# Tuning a minibinder against ribosomal RNA large subunit methyltransferase H

Target, bacterial ribosomal RNA large subunit methyltransferase H: MKLTLLQIGKTKDKWLLEGISEYRKRISAFAKFDIIELPDESIKHSGNAESVKAKEASTILKYIKPEDYVILLDEQGEQKNSLEFADFLISLSERKNVVFITGGVFGVDKSIRQRANSILSLSKFTFTHRLVRLILCEQIYRALTIINNRNYHK

Starting minibinder, 66 residues: MTPEELLDLIERPNSYDPDEVEPDLSPADKQRQFYHNYFEGYAVRAQADGDKKFARYYKRLAKMYQ

Predicted complex (target, then binder):
């Protein structure tokens, strides 16, 4: 199974990088996991939030392939507990590439929502777009350990 | 409420509501308290799992939101 986190913007906080790096290391024991940092768009150059989202969406859509299974992280998405998320990832085991998308400061354009195969929420509470990256990595790691534990006990 | 109970609430769909848990706090204080409790819950769970590295990591994160 190959997993990709496609994020708008670079993670610069050393404390976030510490946790994310450790999850990437641990996840590598179970799956190939890539984090791709796409350029964010400056509101100063684009003039408004909708223009920022549109340009960011154009970049995202150029990166993803038609066959990719796209999961958008969005506060209005479906919430899943750790067991439900593990079951969900198992259901995608035949896919060549599963792509998680986290948006920028303003979220994502409608075209990304239209492209997404699934839309998930990590919590009822709104996390900052940078914190979502850490939390998603933790949830992926936890789901993969649940899957691995089930395989060990069969 | 224990940290384990809070983490269970946070991870369950539609079960955690900061307004029900901390009704008298300002929006900024509710956000700070939420992150503190969230990371403290992860620290306690990591400790219970014997994961010393993440137990220390999440303890530090929780302190950032004290």
């Amino acid at each position: 199974m190959k997993l990709t986190l496609l994020q708008i913007g670079k993670t610069k906080d050393k404390w976030l990088l510490e946790g994310i790096s450790e999850y990437r290391k641990r996840i590598s024991a179970f799956a190939k996991f890539d984090i791709i940092e796409l350029p964010d768009e400056s509101i100063k150059h684009s003039g408004n939030a909708e223009s920022v989202k549109a340009k960011e969406a154009s970049t995202i859509l150029k990166y993803i392939k038609p066959e990719d299974y796209v999961i958008l992280l969005d506060e209005q998405g479906e919430q899943k507990n750790s067991l439900e998320f593990a079951d969900f990832l198992i259901s995608l085991s035949e896919r060549k590439n599963v792509v998680f998308i986290t948006g920028g400061v303003f979220g994502v354009d409608k075209s990304i929502r239209q492209r997404a195969n699934s839309i998930l929420s990590l919590s009822k509470f709104t996390f900052t777009h940078r914190l979502v990256r850490l939390i998603l990595c933790e949830q992926i790691y936890r789901a993969l350990t649940i899957i691995n534990n089930r395989n060990y006990h069969k | 409420m224990t940290p384990e109970e809070l983490l269970d609430l946070i991870e369950r769909p539609n079960s955690y509501d900061p307004d029900e848990v901390e009704p008298d706090l300002s929006p900024a204080d509710k956000q700070r308290q939420f992150y503190h409790n969230y990371f403290e819950g992860y620290a306690v769970r990591a400790q219970a799992d014997g994961d010393k590295k993440f137990a220390r990591y999440y303890k530090r994160l929780a302190k950032m939101y004290q």

The target site has a nonpolar middle, formed by F125 and F127 in a loop and W15, Y23, L131, L134 and I135 in helices. Its polar residues include E18, E22, R26, Q79, S82, E84, E138 and R142. The binder meets it mainly with helices 2 and 3.

Every structure and binding outcome here is computed rather than measured. Each mutant is made from, and compared with, the reference: the best design so far, initially the starting sequence.

## 1. Q31V, F34A, Y38L and D51E

Binder Q31 touches target F125, F34 touches target F125 and F127, and Y38 touches target F127 and I135. Binder D51 forms a salt bridge with target R26. Does predicted binding get better or worse?

Result: Far worse, most likely. The mutant cannot be placed reliably. Smaller side chains may leave the target's aromatic loop poorly covered, though no edit is tested alone.

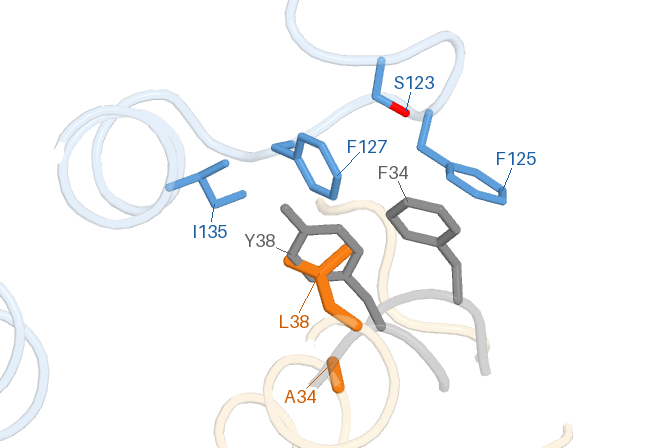
Binder Y38L and F34A beside target S123, F125, F127 and I135, with old side chains gray, new ones orange and target residues blue. Each close-up shows one of several predicted models, with close polar atoms joined by dashes; the text goes by what most predictions agree on, which may be fewer bonds.

## 2. I10V and N14D

Binder I10, in helix 1, has no lasting target contact, and loop residue N14 grazes target Q79. Does this mutant show enhanced predicted affinity over the reference?

Result: Yes, enhanced, and both edits enter the reference. D14 rests against target Q79 and K124 and hydrogen-bonds to the latter's backbone. Binder Y16, Q31 and F54 also gain contacts, while Y35 loses its bond to the target T128 backbone. A better-seated loop may explain the gain, but neither edit can be credited separately.

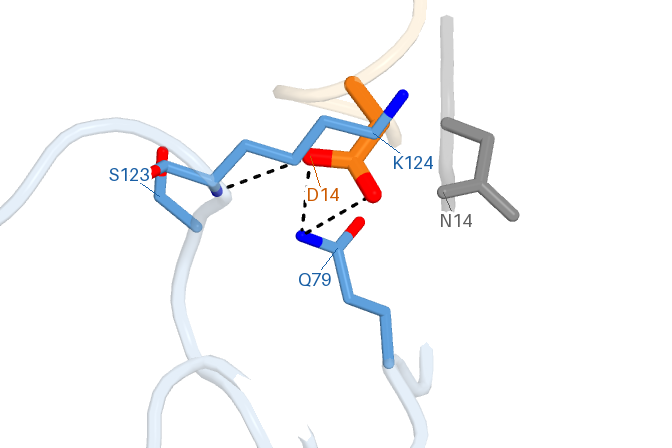
Binder N14D beside target Q79, S123 and K124.

## 3. F39V and L61R

Binder F39, in helix 2, lies against target L131 and I135, and L61, in helix 3, against target W15. Is the mutant predicted to attach better?

Result: No, it is expected to attach far less well, and no dependable arrangement emerges. Shrinking one nonpolar side chain and charging another plausibly disrupts the hydrophobic middle.

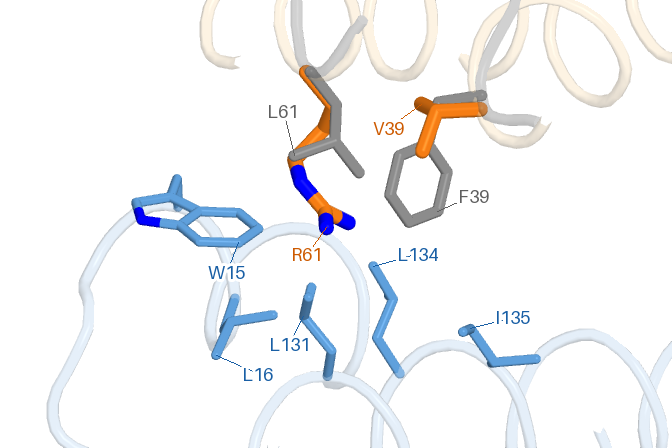
Binder L61R and F39V, overlaid on the reference pose, with target W15, L16, L131, L134 and I135.

## 4. Y42E and R60N

Binder Y42, in helix 2, touches and hydrogen-bonds to target E138. R60, in helix 3, pairs with target E18. Would these edits be a gain or a loss for binding?

Result: A large predicted loss, leaving the binder's position uncertain. Both edits may be unsuited to acidic neighbors: one brings a like charge, and the other removes an opposite charge.

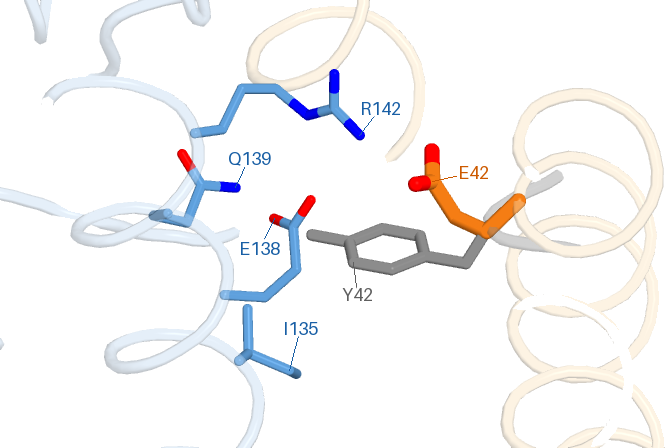
Binder Y42E, overlaid on the reference pose, with target I135, E138, Q139 and R142.

## 5. Y16L and Y35H

Binder loop residue Y16 touches target F125. Y35, in helix 2, covers target F127 and L131 and hydrogen-bonds to the target T126 backbone. Does modelled binding get better or worse?

Result: Worse, most likely. L16 makes no steady contact, H35 keeps only target F127, and binder E11 and P13 lose contacts too. The shorter side chains probably cannot span the same surface.

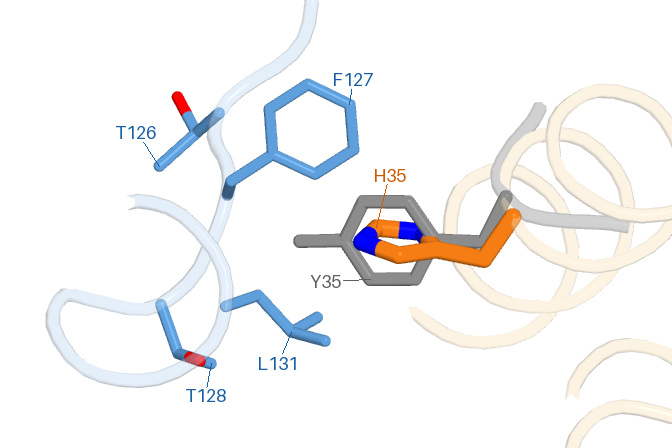
Binder Y35H beside target T126, F127, T128 and L131.

## 6. R12H, Y58L, L61I and M64V

Binder loop residue R12 forms a salt bridge with target E84. In helix 3, Y58 touches and hydrogen-bonds to target Y23, while L61 and M64 meet target W15. Is computed affinity enhanced?

Result: No, greatly diminished, with no trustworthy placement. Isoleucine and valine branch near the backbone and may suit this helix poorly, though the other edits could matter as much.

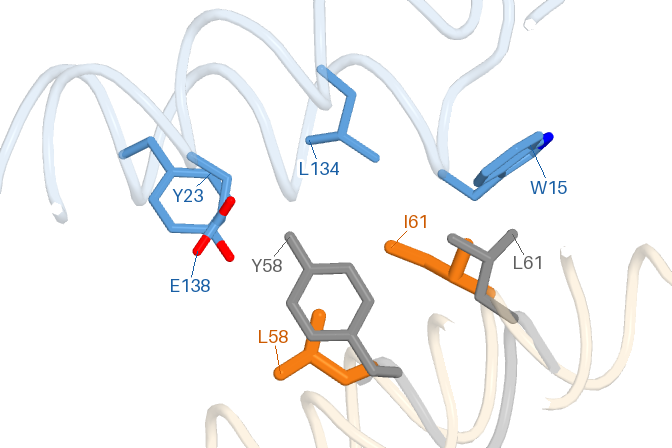
Binder Y58L and L61I beside target W15, Y23, L134 and E138.

## 7. D14N and A48L

Binder D14 contacts target Q79 and K124, while A48, in helix 2, has no regular partner. Is the mutant expected to attach better?

Result: No, about as before, so the reference stays. N14 keeps the aspartate's contacts and adds hydrogen bonding, L48 finds no steady partner, and binder F54 loses target G19. A negative charge at position 14 therefore seems unnecessary.

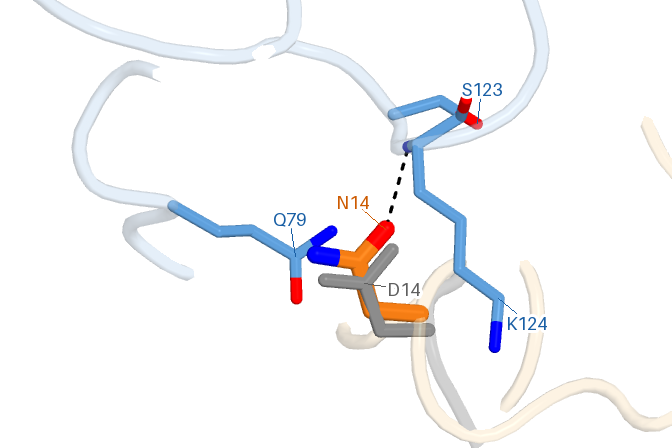
Binder D14N beside target Q79, S123 and K124.

## 8. Y38F and F54K

Binder Y38 sits against target F127 and I135, and F54, in helix 3, against target G19, E22, Y23 and R26. Would this pair be a gain or a loss?

Result: A large loss in predicted binding, without a credible docked structure. Lysine may fit badly against the nonpolar parts of this patch and near target R26, although losing the Y38 hydroxyl could contribute.

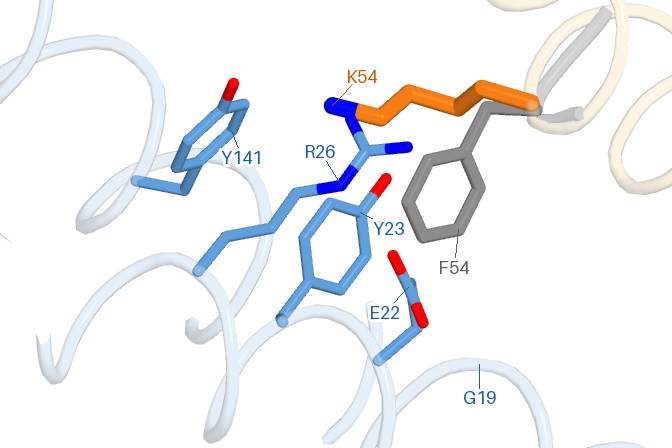
Binder F54K, overlaid on the reference pose, with target G19, E22, Y23, R26 and Y141.

## 9. R45I and D51E

Binder R45, in helix 2, pairs with target E138 and touches the like-charged target R142. Loop residue D51 pairs with target R26. Is predicted binding better or worse?

Result: Much worse, most likely, and the new contacts are uncertain. Isoleucine cannot form a salt bridge, and the longer glutamate may misplace its charge.

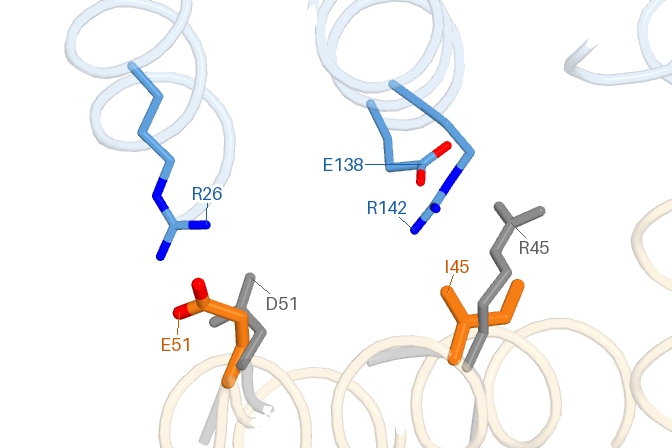
Binder R45I and D51E, overlaid on the reference pose, with target R26, E138 and R142.

## 10. F54E and Y58L

Binder F54 covers target G19, E22, Y23 and R26, and binder Y58 also meets target Y23. Does the mutant show enhanced modelled affinity?

Result: No, sharply diminished. No reliable complex emerges. Glutamate may repel target E22, and removing both rings probably leaves target Y23 poorly covered.

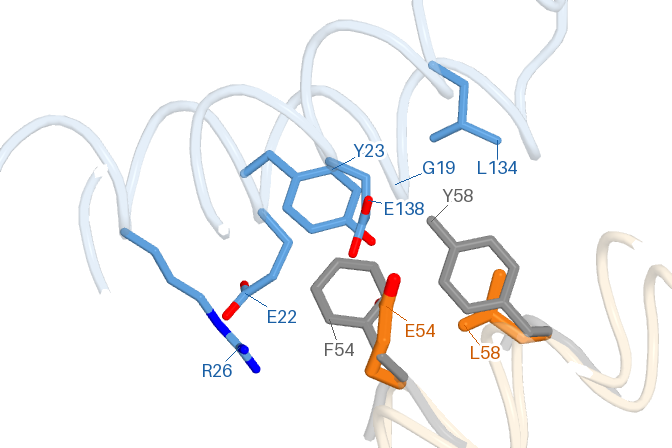
Binder F54E and Y58L, overlaid on the reference pose, with target G19, E22, Y23, R26, L134 and E138.

## 11. E11Q and F34D

Binder E11, in helix 1, touches target N81 and hydrogen-bonds to the side chain and backbone of target S82. F34 spans target F125 and F127. Is the binder predicted to attach better?

Result: No, less well. Q11 loses its hold, D34 keeps only target F125, and binder P13 and D14 lose packing, although Y35 and Y42 gain contacts. Aspartate is probably a poor partner for aromatic rings, and glutamine a weaker hydrogen-bond acceptor than glutamate.

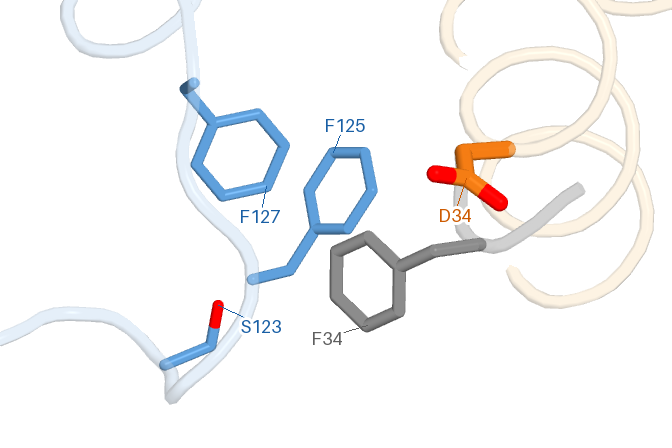
Binder F34D beside target S123, F125 and F127.

## 12. R12Y, D14S, F54L and Y58W

Binder R12 pairs with target E84, and D14 contacts target Q79 and K124. Binder F54 and Y58 cover the patch around target Y23. Would binding gain or lose?

Result: A predicted loss. The binder shifts, and its Y12, P13, S14, Y16 and P18 lose contacts. L54 retains target Y23 and R26, while W58 keeps target Y23 and adds L134 and E138. Since the lost contacts cluster in the loop, its edits are the likelier cause.

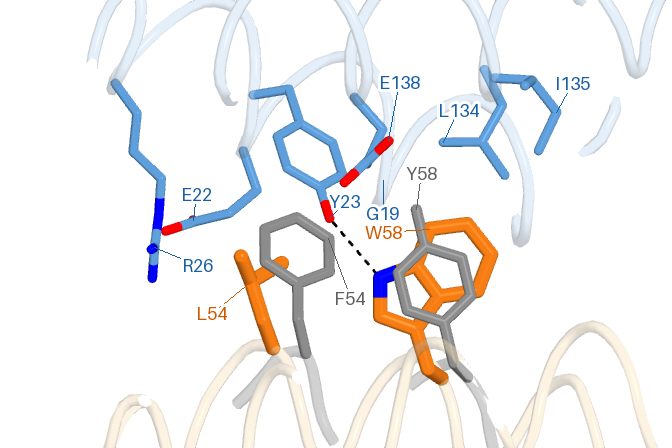
Binder Y58W and F54L beside target G19, E22, Y23, R26, L134, I135 and E138.

## 13. Q31N, D51R, Y57R and Y65L

Binder Q31 hydrogen-bonds to the target T126 backbone, and D51 pairs with target R26. In helix 3, Y57 nestles among target W15, E18, G19 and L134, bonding to the W15 backbone, and Y65 brushes target L131. Does computed binding get better or worse?

Result: Far worse, most likely, with no settled placement. R51 may repel target R26, and R57 may fill the tyrosine's niche poorly, but the effects cannot be separated.

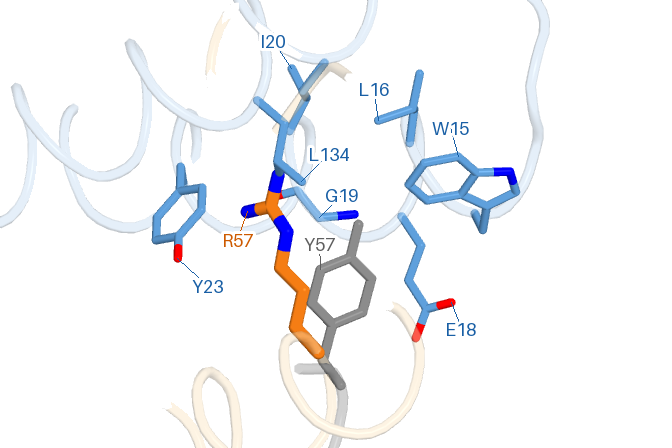
Binder Y57R, overlaid on the reference pose, with target W15, L16, E18, G19, I20, Y23 and L134.

## 14. R12K, F39L, R45Q and L61Y

Binder R12 and R45 pair with target E84 and E138 respectively. F39 touches target L131 and I135, and L61 touches target W15. Is predicted affinity enhanced?

Result: No, diminished. The binder moves, leaving K12 grazing target F125, L39 on target W15 and Q45 on target R142. Y61 keeps target W15 and hydrogen-bonds to target E18. That apparently does not offset the lost salt bridges and the lost contacts of binder E11 and P13.

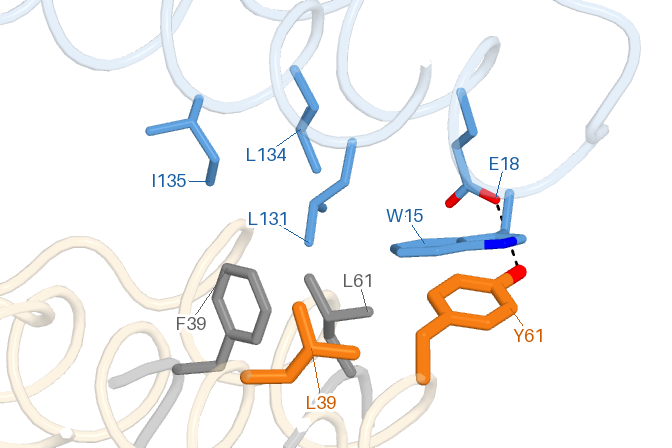
Binder L61Y and F39L beside target W15, E18, L131, L134 and I135.

## 15. R12K and D14S

Binder R12 and D14 link their loop to target E84, Q79 and K124. Is this mutant expected to attach better?

Result: No, less well. The binder is displaced, neither new residue holds a contact, and binder E11 and P13 release target S82 and S123. Lysine preserves the charge, so arginine's forked tip, aspartate's reach or both seem to matter.

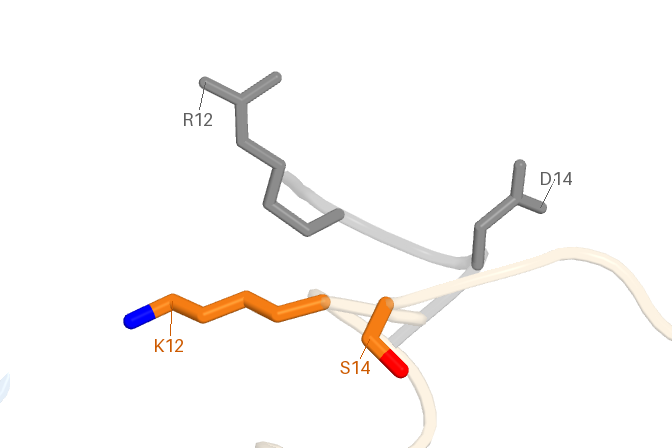
Binder D14S and R12K, with the reference binder overlaid on the mutant's pose.

## 16. P13W and Y16L

In the same binder loop, P13 rests on target S123 and Y16 on target F125. Would these edits be a gain or a loss?

Result: A loss in modelled binding. The pose changes, W13 meets target R142, and L16 has no steady partner. Binder E11 and D14 lose contacts, while Y35 regains its bond to target T128. Proline's rigidity may help shape the loop, though Y16L could share the blame.

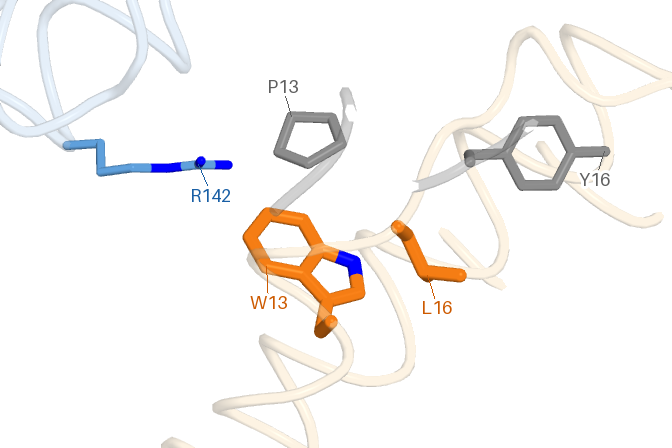
Binder P13W and Y16L with target R142, the reference binder overlaid on the mutant's pose.

## 17. Y42L, A48R, F54M and Y58F

Binder Y42 and Y58 touch and hydrogen-bond to target E138 and Y23 respectively. Binder A48 has no steady partner, and F54 covers target G19, E22, Y23 and R26. Does predicted binding get better or worse?

Result: Better, most likely, and all four edits are kept. L42 only skims target E138, and R48 makes no lasting contact. M54 lies on target E22 and Y23, and F58 on target Y23 and E138. Binder Y35 and Y57 gain hydrogen bonds to the backbones of target T128 and G19, while binder Y16 leaves target F125. Nonpolar replacements may let the helices settle better, but the contacts do not single out a cause.

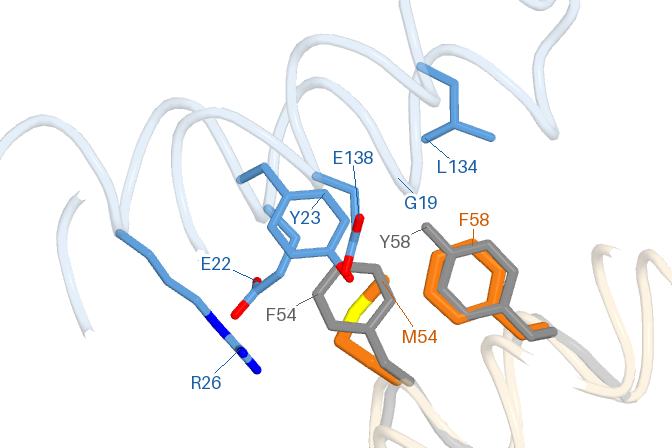
Binder F54M and Y58F beside target G19, E22, Y23, R26, L134 and E138.

## What the target wants

The best design by prediction is mutant 17, carrying I10V, N14D, Y42L, A48R, F54M and Y58F: MTPEELLDLVERPDSYDPDEVEPDLSPADKQRQFYHNYFEGLAVRAQRDGDKKMARYFKRLAKMYQ

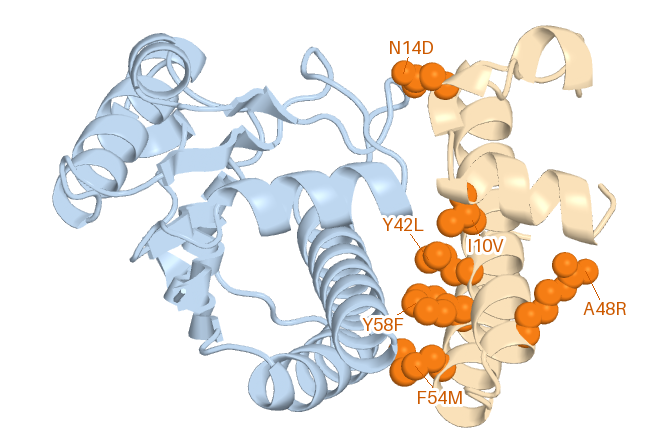
The final complex, with the target pale blue, the binder pale orange and side chains that differ from the start as orange spheres.

Because every mutant combines edits, preferences at single positions are inferences. The predictions favor large aromatic side chains at binder positions 34, 35, 38 and 39, covering target F125, F127, L131 and I135. On helix 3 they favor Y57, L61 and M64 around target W15, and nonpolar residues such as M54 and F58 against target Y23. Binder Y35 and Y57 also bond to the target backbone, whereas the hydroxyls at 42 and 58 appear dispensable.

Around this core, the predictions favor complementary charges: binder R12, R45, D49, D51, K53 and R60 pair with target E84, E138, R142, R26, E22 and E18 respectively. They also favor keeping binder E11, R12 and P13, followed by aspartate or asparagine, against the target's loops.

The changes to avoid, by these predictions, are shrinking the aromatics at binder positions 34, 35, 38 and 39, putting charges at 34, 54, 57 or 61, and placing an acid at 42. Even charge-preserving edits such as R12K and D51E deserve caution, since they appear only in mutants predicted to bind less well.